Engineer: The target is the tail assembly chaperone from Mycobacterium: MTEVAGIKGTALDTRIKHSMLTDPVLQAELTGDEFRAFVNLTCFVVSLVSDGAFNGLQAELLVPHLDRPTLHRFVALGLIEADDDANCLMAGERWQWQSTREQIERMAKARRDNAERQAEWRKRKARDLESQPPWGTGND

The starting design is this 92-residue minibinder: SSSGLGELPEEVLELILLAFVNLGSDDDPEQIARAIEILLMWPNETILKKLKAAEEHVQARLDAATDPEQRRRLEGALEAIRAAIEELEKNQ

Predicted structure:
Amino acid sequence: MTEVAGIKGTALDTRIKHSMLTDPVLQAELTGDEFRAFVNLTCFVVSLVSDGAFNGLQAELLVPHLDRPTLHRFVALGLIEADDDANCLMAGERWQWQSTREQIERMAKARRDNAERQAEWRKRKARDLESQPPWGTGND
Amino acid sequence: SSSGLGELPEEVLELILLAFVNLGSDDDPEQIARAIEILLMWPNETILKKLKAAEEHVQARLDAATDPEQRRRLEGALEAIRAAIEELEKNQ
């Protein structure tokens, strides 16, 4: 079983900028249900670590509250670019709020490297403690 | 049972995952793991609604497809979706 520890759990957040409050597309063009679907889709695509690329048929199957009419609305409004229903790309400045694949992979690597350093430090400290009397140094 | 929340039959889960893989281009274990997490959160009623919508969509895509490999994948996905719908409706 291979799990990328740096990506599991809360390691991969979806970002929303405060400028969303005044975004005419997100606030005025989308219905409440469509906005919910857009946020869910963004989370789904971020989880793919794909720099915005996704399969629209797969998204329709899995993304909560997303249906085909809503996906087509997102294309019409410029939130998504699509060659067809299967070849979709999150588009525009709203996608730029999210981390890139390179950034995410770099963070995952840094977390693994740090965990390895902490594990080695604990091994060394345990080894050093074993080589001293239990109450031994006292003078620090 | 009065609840379908988060209790998707294992057989149905496997069929939906087969459809998911057939709709995509590769077998990414991370994507499959995330799909499982999503599917285990939803009520069966919600999943059934999504499967019926997907059936229509995939059928329309298959009707338009000419590439043999694309057709094979869409047919595989469609077969899996239909089986999942049948199984969920049988257990209601």

Analyst: All structures and changes in binding here are computed predictions, not measurements.

Engineer: The first design is F20K/A35G/I38T. All three original binder residues rest against target L62, and F20 also touches target Q58, with a backbone hydrogen bond. Does the variant show enhanced affinity over the start?

Analyst: No, predicted affinity is greatly diminished, so the start remains our working design. No reliable bound arrangement emerges. The replacements probably strip nonpolar cover from target L62, and glycine may loosen the binder's second helix, but their effects can't be separated.

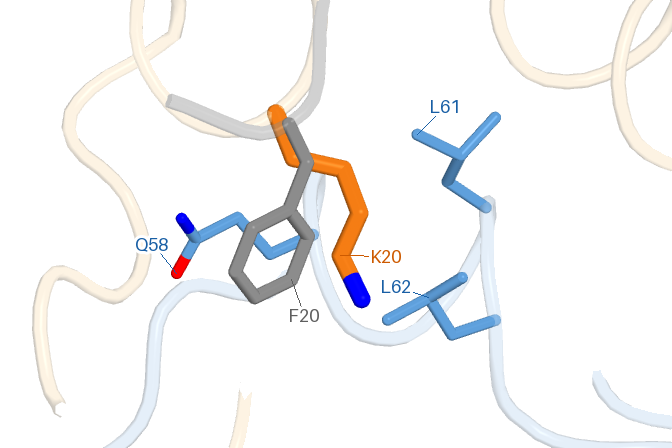
F20K is overlaid on the earlier pose near target Q58, L61 and L62, with the old side chain gray, the new one orange and target residues blue. Each close-up shows one of several predicted models, with close polar atoms joined by dashes; the description keeps to bonds found in a majority of the models.

Engineer: Binder A60, in the third helix, only grazes target R68. Assuming A60E were built, would it beat the working design at binding?

Analyst: Most likely, yes, and A60E is carried forward. The new glutamate forms a salt bridge with target R68. That charge pairing plausibly explains the predicted gain, even though binder I16 loses its contact with target L61.

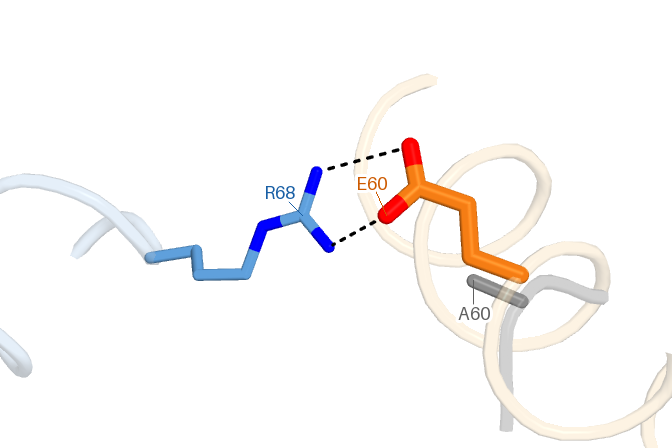
A60E is shown beside target R68.

Engineer: Next is D28Q/E30F/H57E. Binder D28, in a loop, has no lasting contact, and E30 brushes target A5. Binder H57 lies against target L57 and R68 and hydrogen-bonds to target E60 and D85. Is binding better afterward, or not?

Analyst: Not better. It's predicted to be worse. The binder shifts, its F30 meets target V4, and its R61 loses a salt bridge to target D84. Binder E57 pairs with target R68 but sits near the target's acidic E60 and D85. Repulsion there is a reasonable suspect among the three replacements.

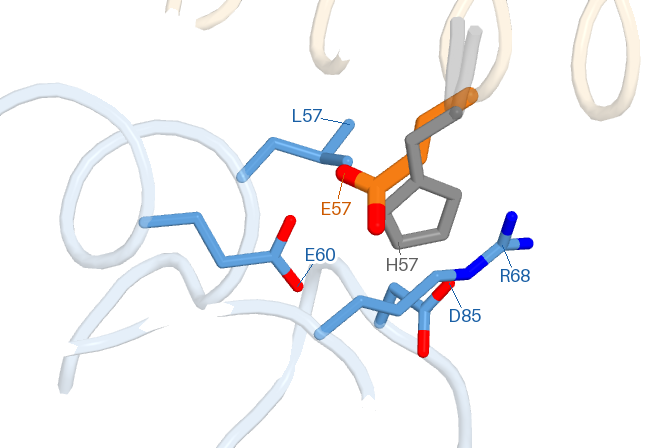
H57E is shown among target L57, E60, R68 and D85.

Engineer: In the first helix, binder L23 touches target L57 and has a backbone hydrogen bond to N55. Binder G24 skims target N55 and Q58, while I38, in the second helix, skims target F44 and L62. Does L23S/G24A/I38F weaken or strengthen the association?

Analyst: It weakens it sharply in the prediction, leaving no dependable placement. Serine gives up nonpolar surface, and the other two replacements may crowd the interface.

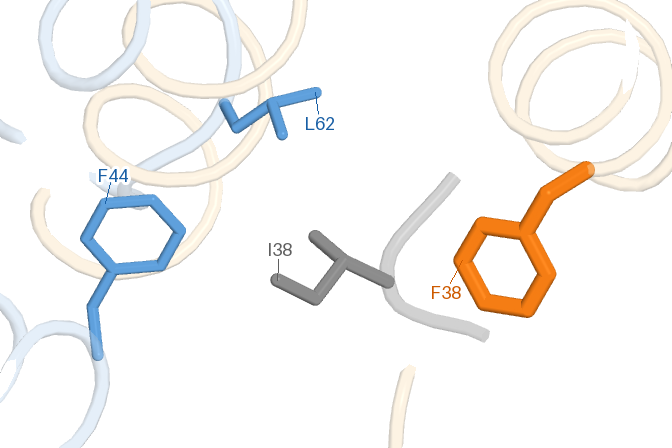
I38F is overlaid on the earlier pose beside target F44 and L62.

Engineer: Binder L39, in the second helix, sits against target L62, and binder E60 has its salt bridge to target R68. Is L39F/E60R neutral as far as binding goes?

Analyst: No, it's predicted to be highly detrimental. Binder F39 reaches target L61 and L62, but binder R60 finds no steady partner. Reversing the charge next to target R68 probably hurts, although the larger ring may also fit poorly despite its added contact.

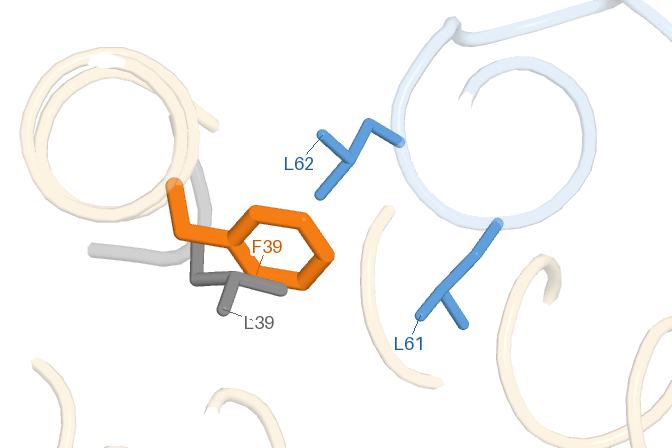
L39F is shown with target L61 and L62.

Engineer: Binder I36 makes no lasting target contact. Binder R61, in the third helix, leans on target L57 and forms a salt bridge with D84. Does I36V/R61Y show enhanced affinity over the working design?

Analyst: Yes, predicted affinity is enhanced, and both replacements stay. Binder Y61 lies against target L57, D84 and A86 and hydrogen-bonds to D84. A ring with a hydroxyl seems suited to this partly nonpolar, partly acidic patch, though I36V, still without a contact, could contribute indirectly.

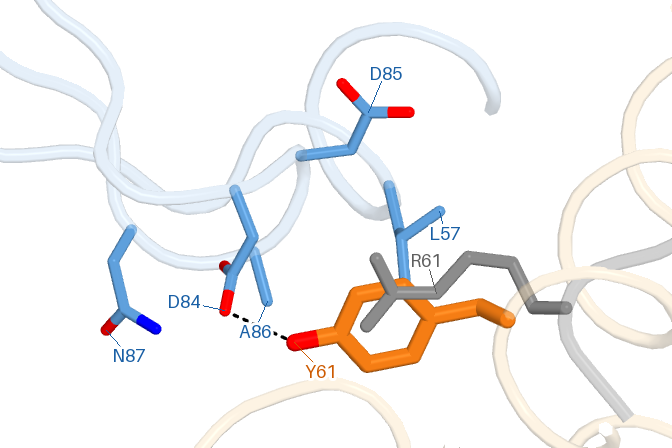
R61Y is shown with target L57, D84 and A86.

Engineer: Binder L23 touches target N55, L57 and Q58, G24 is at the edge of target N55 and Q58, and L39 rests on target L62. If L23M/G24L/L39V were built, would it outdo the working design?

Analyst: Probably not; it's expected to fall far short. Binder M23 keeps the old contacts and L24 presses on target Q58, but V39 hardly reaches target L62, and binder W42 loses target H65. Thinner packing on L62 could be responsible, as could the added bulk at binder position 24.

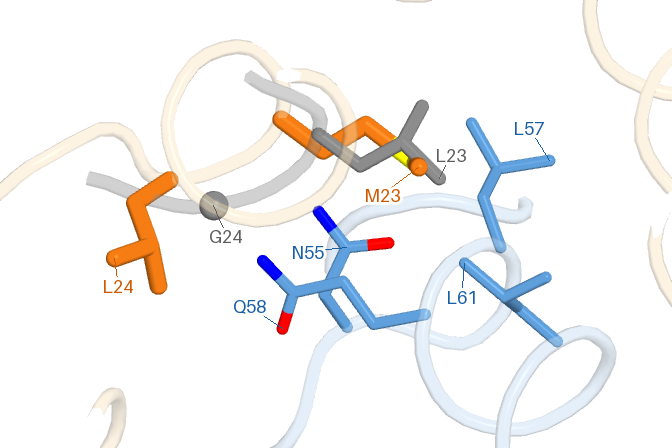
L23M and G24L are shown near target N55, L57, Q58 and L61.

Engineer: Binder A53, in the third helix, just brushes target E60. Is binding better after A53N, or not?

Analyst: Not better; it's predicted to be about unchanged, so alanine stays. Asparagine also only brushes target E60, and binder W42 loses touch with target H65. The added polar group apparently finds nothing useful to do.

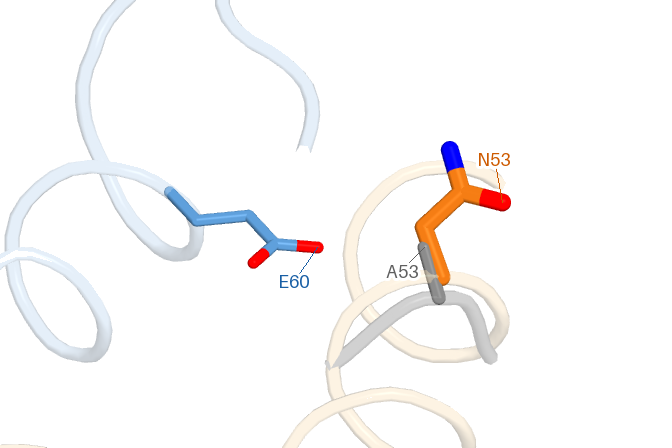
A53N is shown beside target E60.

Engineer: Binder K50, in the third helix, hydrogen-bonds to the backbone of target E60, V63 and L66 and lies along L61 and L62. Binder L23 covers target L57 and Q58, and binder E60 pairs with target R68. Does L23Y/K50L/E60Q weaken or strengthen the association?

Analyst: It weakens the modelled association severely, with no trustworthy complex to inspect. Leucine's side chain can't donate lysine's hydrogen bonds, glutamine can't form a salt bridge, and tyrosine may be too large. Any of these might contribute.

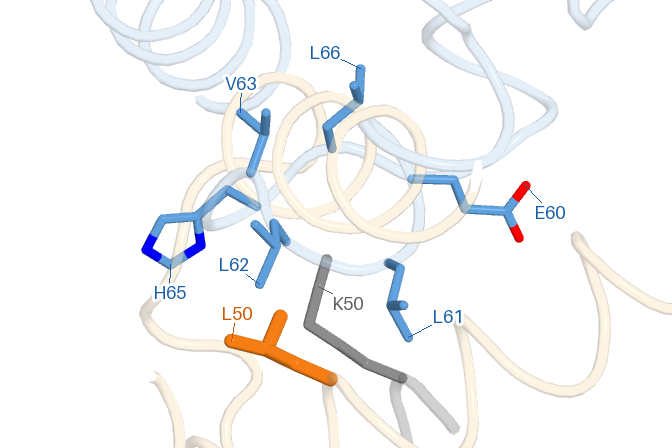
K50L is overlaid on the earlier pose near target E60, V63 and L66.

Engineer: Now take H57E alone. The binder's histidine touches target L57 and R68 and hydrogen-bonds to target E60 and D85. Is this replacement neutral for binding?

Analyst: No, it's computed to be detrimental. Glutamate keeps the packing on target L57 and R68 and gains a salt bridge to R68, but it brings negative charge close to target E60 and D85. Those repulsions likely outweigh the attraction, so a charge has to be judged against all its neighbours.

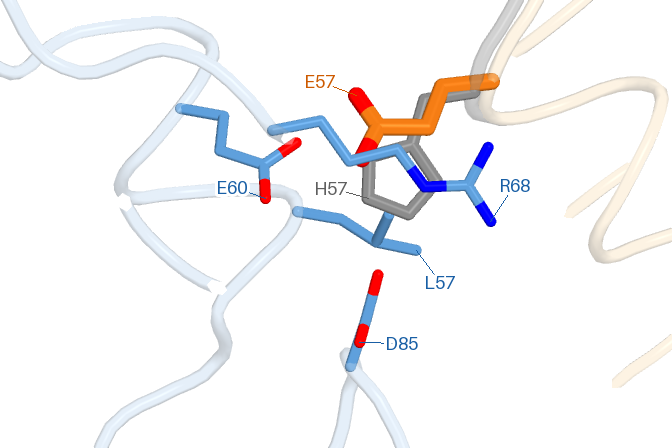
H57E is shown with target L57, E60, R68 and D85.

Engineer: Binder F20, in the first helix, nestles against target Q58 and L62, with a backbone hydrogen bond to Q58. Does F20M enhance affinity over the working design?

Analyst: No, predicted affinity is diminished. Methionine keeps the same partners and the hydrogen bond, so the contacts don't explain the loss. Its flexible chain may be more costly to hold in place.

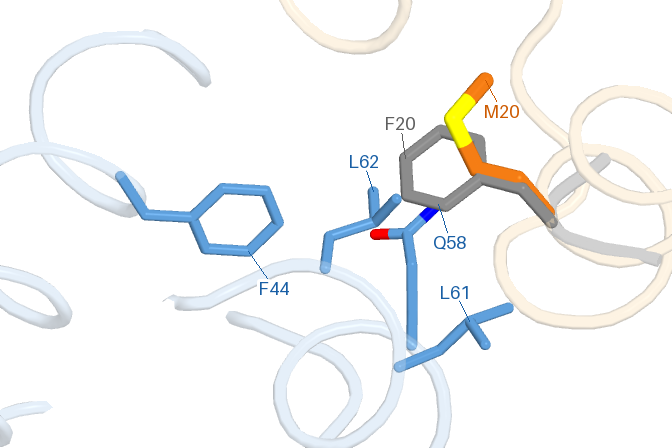
F20M is shown among target F44, Q58, L61 and L62.

Engineer: Binder D26, in a loop, has no steady partner, and R34 lightly touches target K8, G9 and S47. Binder Y61 covers target L57, D84 and A86. Assuming D26I/R34E/Y61W were built, would it bind better than the working design?

Analyst: Probably not; it's predicted to fall far short, and its contacts are too uncertain to describe. Tryptophan is bulkier and lacks the hydroxyl that can bond to target D84, but the charge reversal or the loop replacement could matter as much.

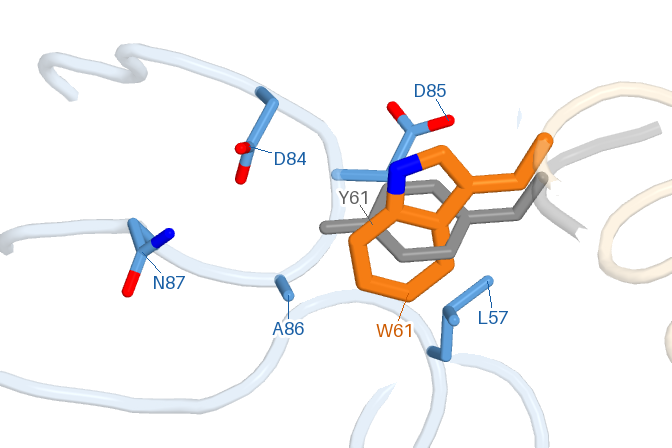
Y61W is shown near target L57, D84 and A86.

Engineer: Binder F20 and L23 together cover target L57, Q58 and L62, while K50 holds the target backbone at E60, V63 and L66. Is binding better after F20M/L23T/K50W, or not?

Analyst: Not better. It's far worse in the prediction, with no convincing bound position. F20M is already unfavourable alone. Threonine probably reduces packing further, and tryptophan is unlikely to reproduce lysine's hydrogen bonds.

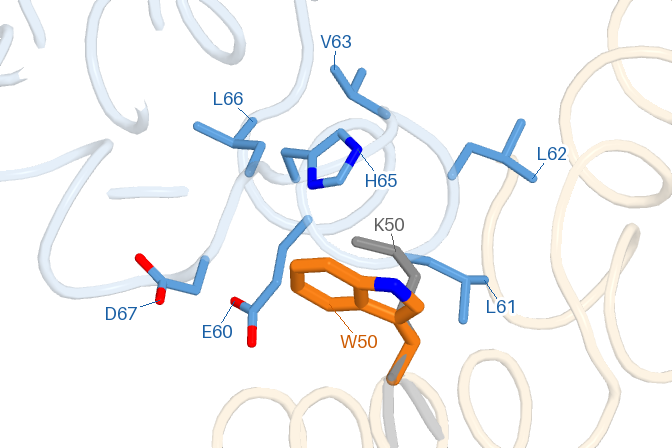
K50W is overlaid on the earlier pose near target E60, V63 and L66.

Engineer: Next is F20L/L23I/M41A. Binder F20 meets target Q58 and L62, L23 meets target L57 and Q58, and M41, in the second helix, grazes target P64. Does this weaken or strengthen the association?

Analyst: It strengthens the predicted association and becomes the working design. Binder L20 adds target L61 to its contacts, I23 keeps the old ones, and both retain their backbone hydrogen bonds. Binder A41 has no steady contact, and H57 loses target L57 and D85. Branched nonpolar side chains may fit this target helix more snugly, but no single replacement can take the credit.

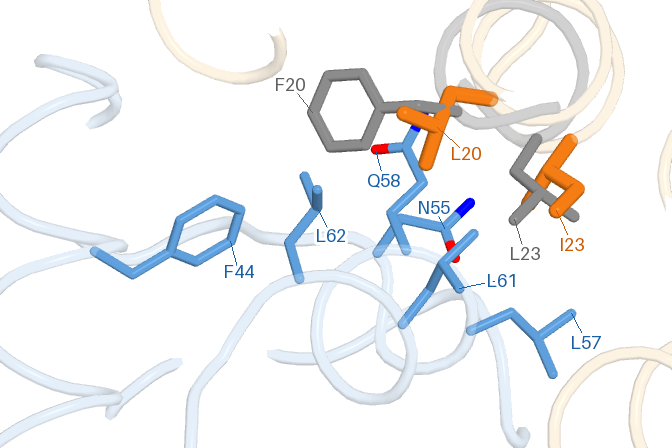
F20L and L23I are shown with target N55, L57, Q58, L61 and L62.

Engineer: Binder A54, in the third helix, makes glancing contact with target L61. Is A54S a neutral change for binding?

Analyst: Yes, it's predicted to be neutral, and it isn't kept. Serine only skims target E60 and L61. Binder H57 regains target L57 and D85, including the hydrogen bond to D85, which suggests those contacts aren't decisive.

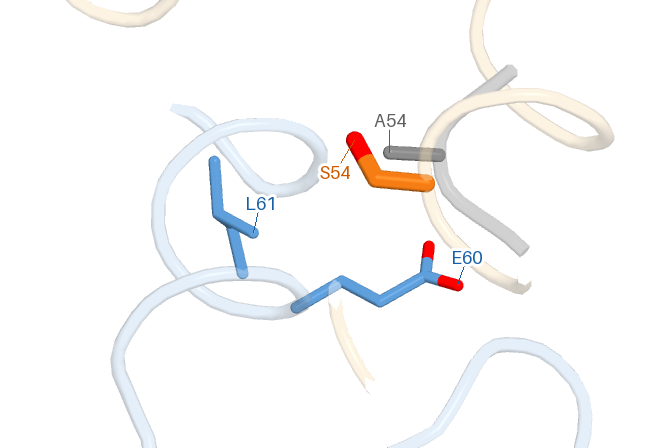
A54S is shown beside target E60 and L61.

Engineer: Binder E30 rests on target T2, K50 bonds to the target backbone, and H57 contacts target E60 and R68. Does E30N/K50F/H57Y show enhanced affinity over the working design?

Analyst: No, computed affinity is greatly diminished, and the binder can't be placed reliably. Phenylalanine's ring has no hydrogen-bond donor to stand in for lysine's amine. That is a likely cause, though the other replacements may add to it.

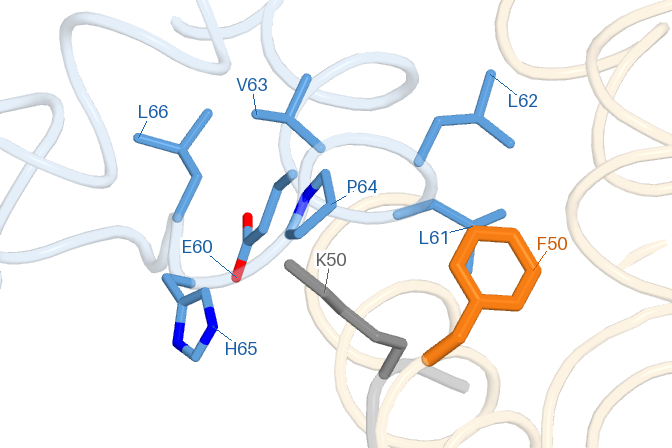
K50F is overlaid on the earlier pose near target E60, V63 and L66.

Engineer: Binder L20 touches target Q58, L61 and L62, and Q31, in the second helix, touches target L48. If L20F/Q31E were built, would it beat the working design?

Analyst: Probably not; its predicted binding falls short. Binder F20 keeps target Q58 and L62 but misses L61, while E31 still rests on target L48. This fits a preference for leucine at binder position 20, although placing a charge against nonpolar L48 could also explain it.

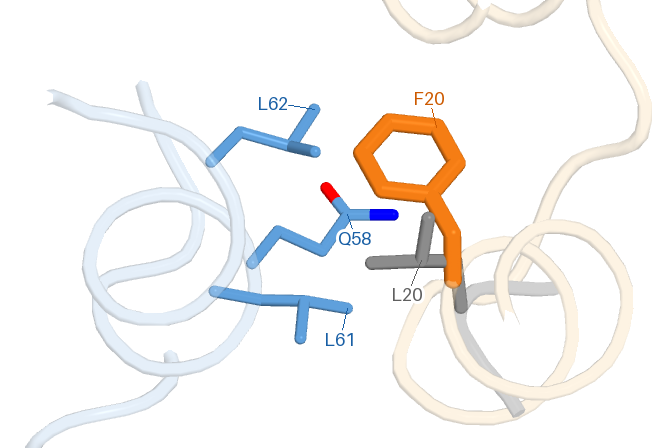
L20F is shown with target Q58, L61 and L62.

Engineer: Binder I23 sits against target L57 and Q58, with a backbone hydrogen bond to N55. Does I23R weaken or strengthen the association?

Analyst: It weakens the predicted association drastically. This replacement alone leaves no credible bound arrangement. A long, charged side chain probably can't substitute for compact nonpolar packing against target L57.

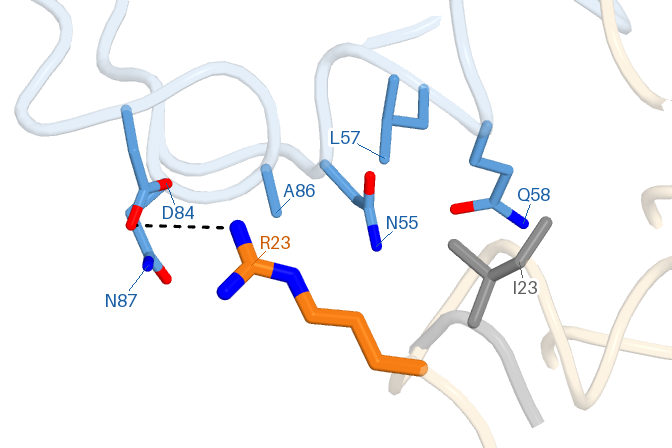
I23R is shown near target N55, L57, Q58 and D84.

Engineer: Binder K50 bonds to the backbone of target E60, V63 and L66 and lies on target L61, which binder A54 just reaches. Is K50T/A54Q neutral as far as binding goes?

Analyst: No, it's predicted to be highly detrimental, with no well-defined complex. Threonine is probably too short to reach those backbone groups, and glutamine may crowd target L61.

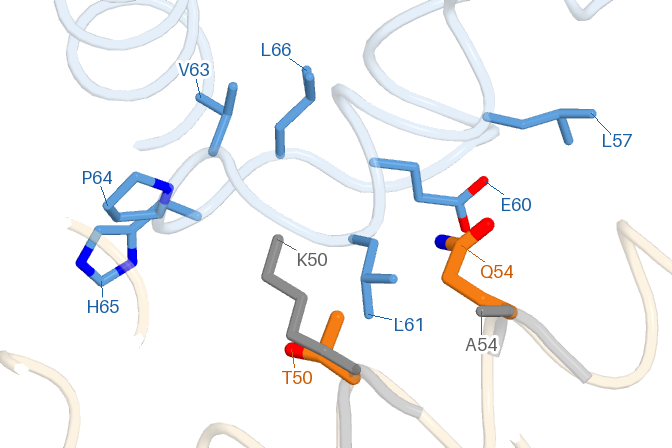
K50T and A54Q are overlaid on the earlier pose near target E60, L61, V63 and L66.

Engineer: Which design is best overall?

Analyst: The one carrying F20L/L23I/I36V/M41A/A60E/R61Y. It's predicted to bind far better than the start, and its interface is modelled with confidence.

Its sequence is: SSSGLGELPEEVLELILLALVNIGSDDDPEQIARAVEILLAWPNETILKKLKAAEEHVQEYLDAATDPEQRRRLEGALEAIRAAIEELEKNQ

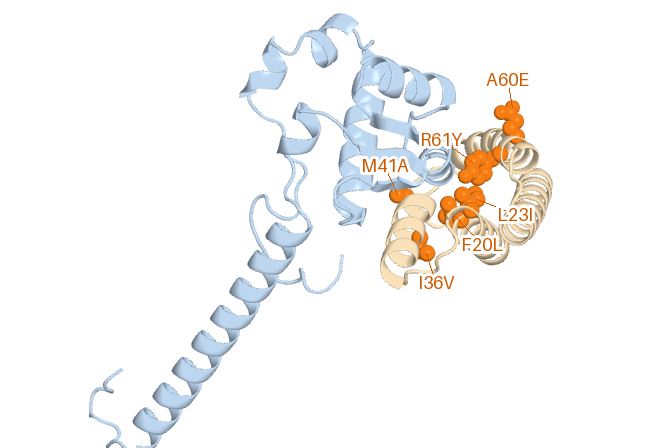
The whole final complex is shown with the target pale blue, the binder pale orange and side chains that differ from the start as orange spheres.

Engineer: What does this target want from a binder?

Analyst: The predictions favor nonpolar cover over target L57, L61 and L62. Binder L20 and I23 supply it from the first helix, with backbone hydrogen bonds to target Q58 and N55. Binder A35, I38 and L39 gather around target L62, and binder L51 meets target L61.

Around that patch, they favor matched polar groups on the third helix: binder K50 for the backbone of target E60, V63 and L66, binder H57 for target E60, binder E60 for target R68, and binder Y61 for target L57, D84 and A86. Every design replacing K50 fares far worse, though each carries other replacements too.

The clearest things to avoid in the binder are methionine at 20, arginine at 23 and glutamate at 57, each predicted to hurt alone. Combined replacements also argue, less directly, against small polar residues at 23, resizing L39 and positive charge at 60. Asparagine at 53 and serine at 54 bring no predicted gain.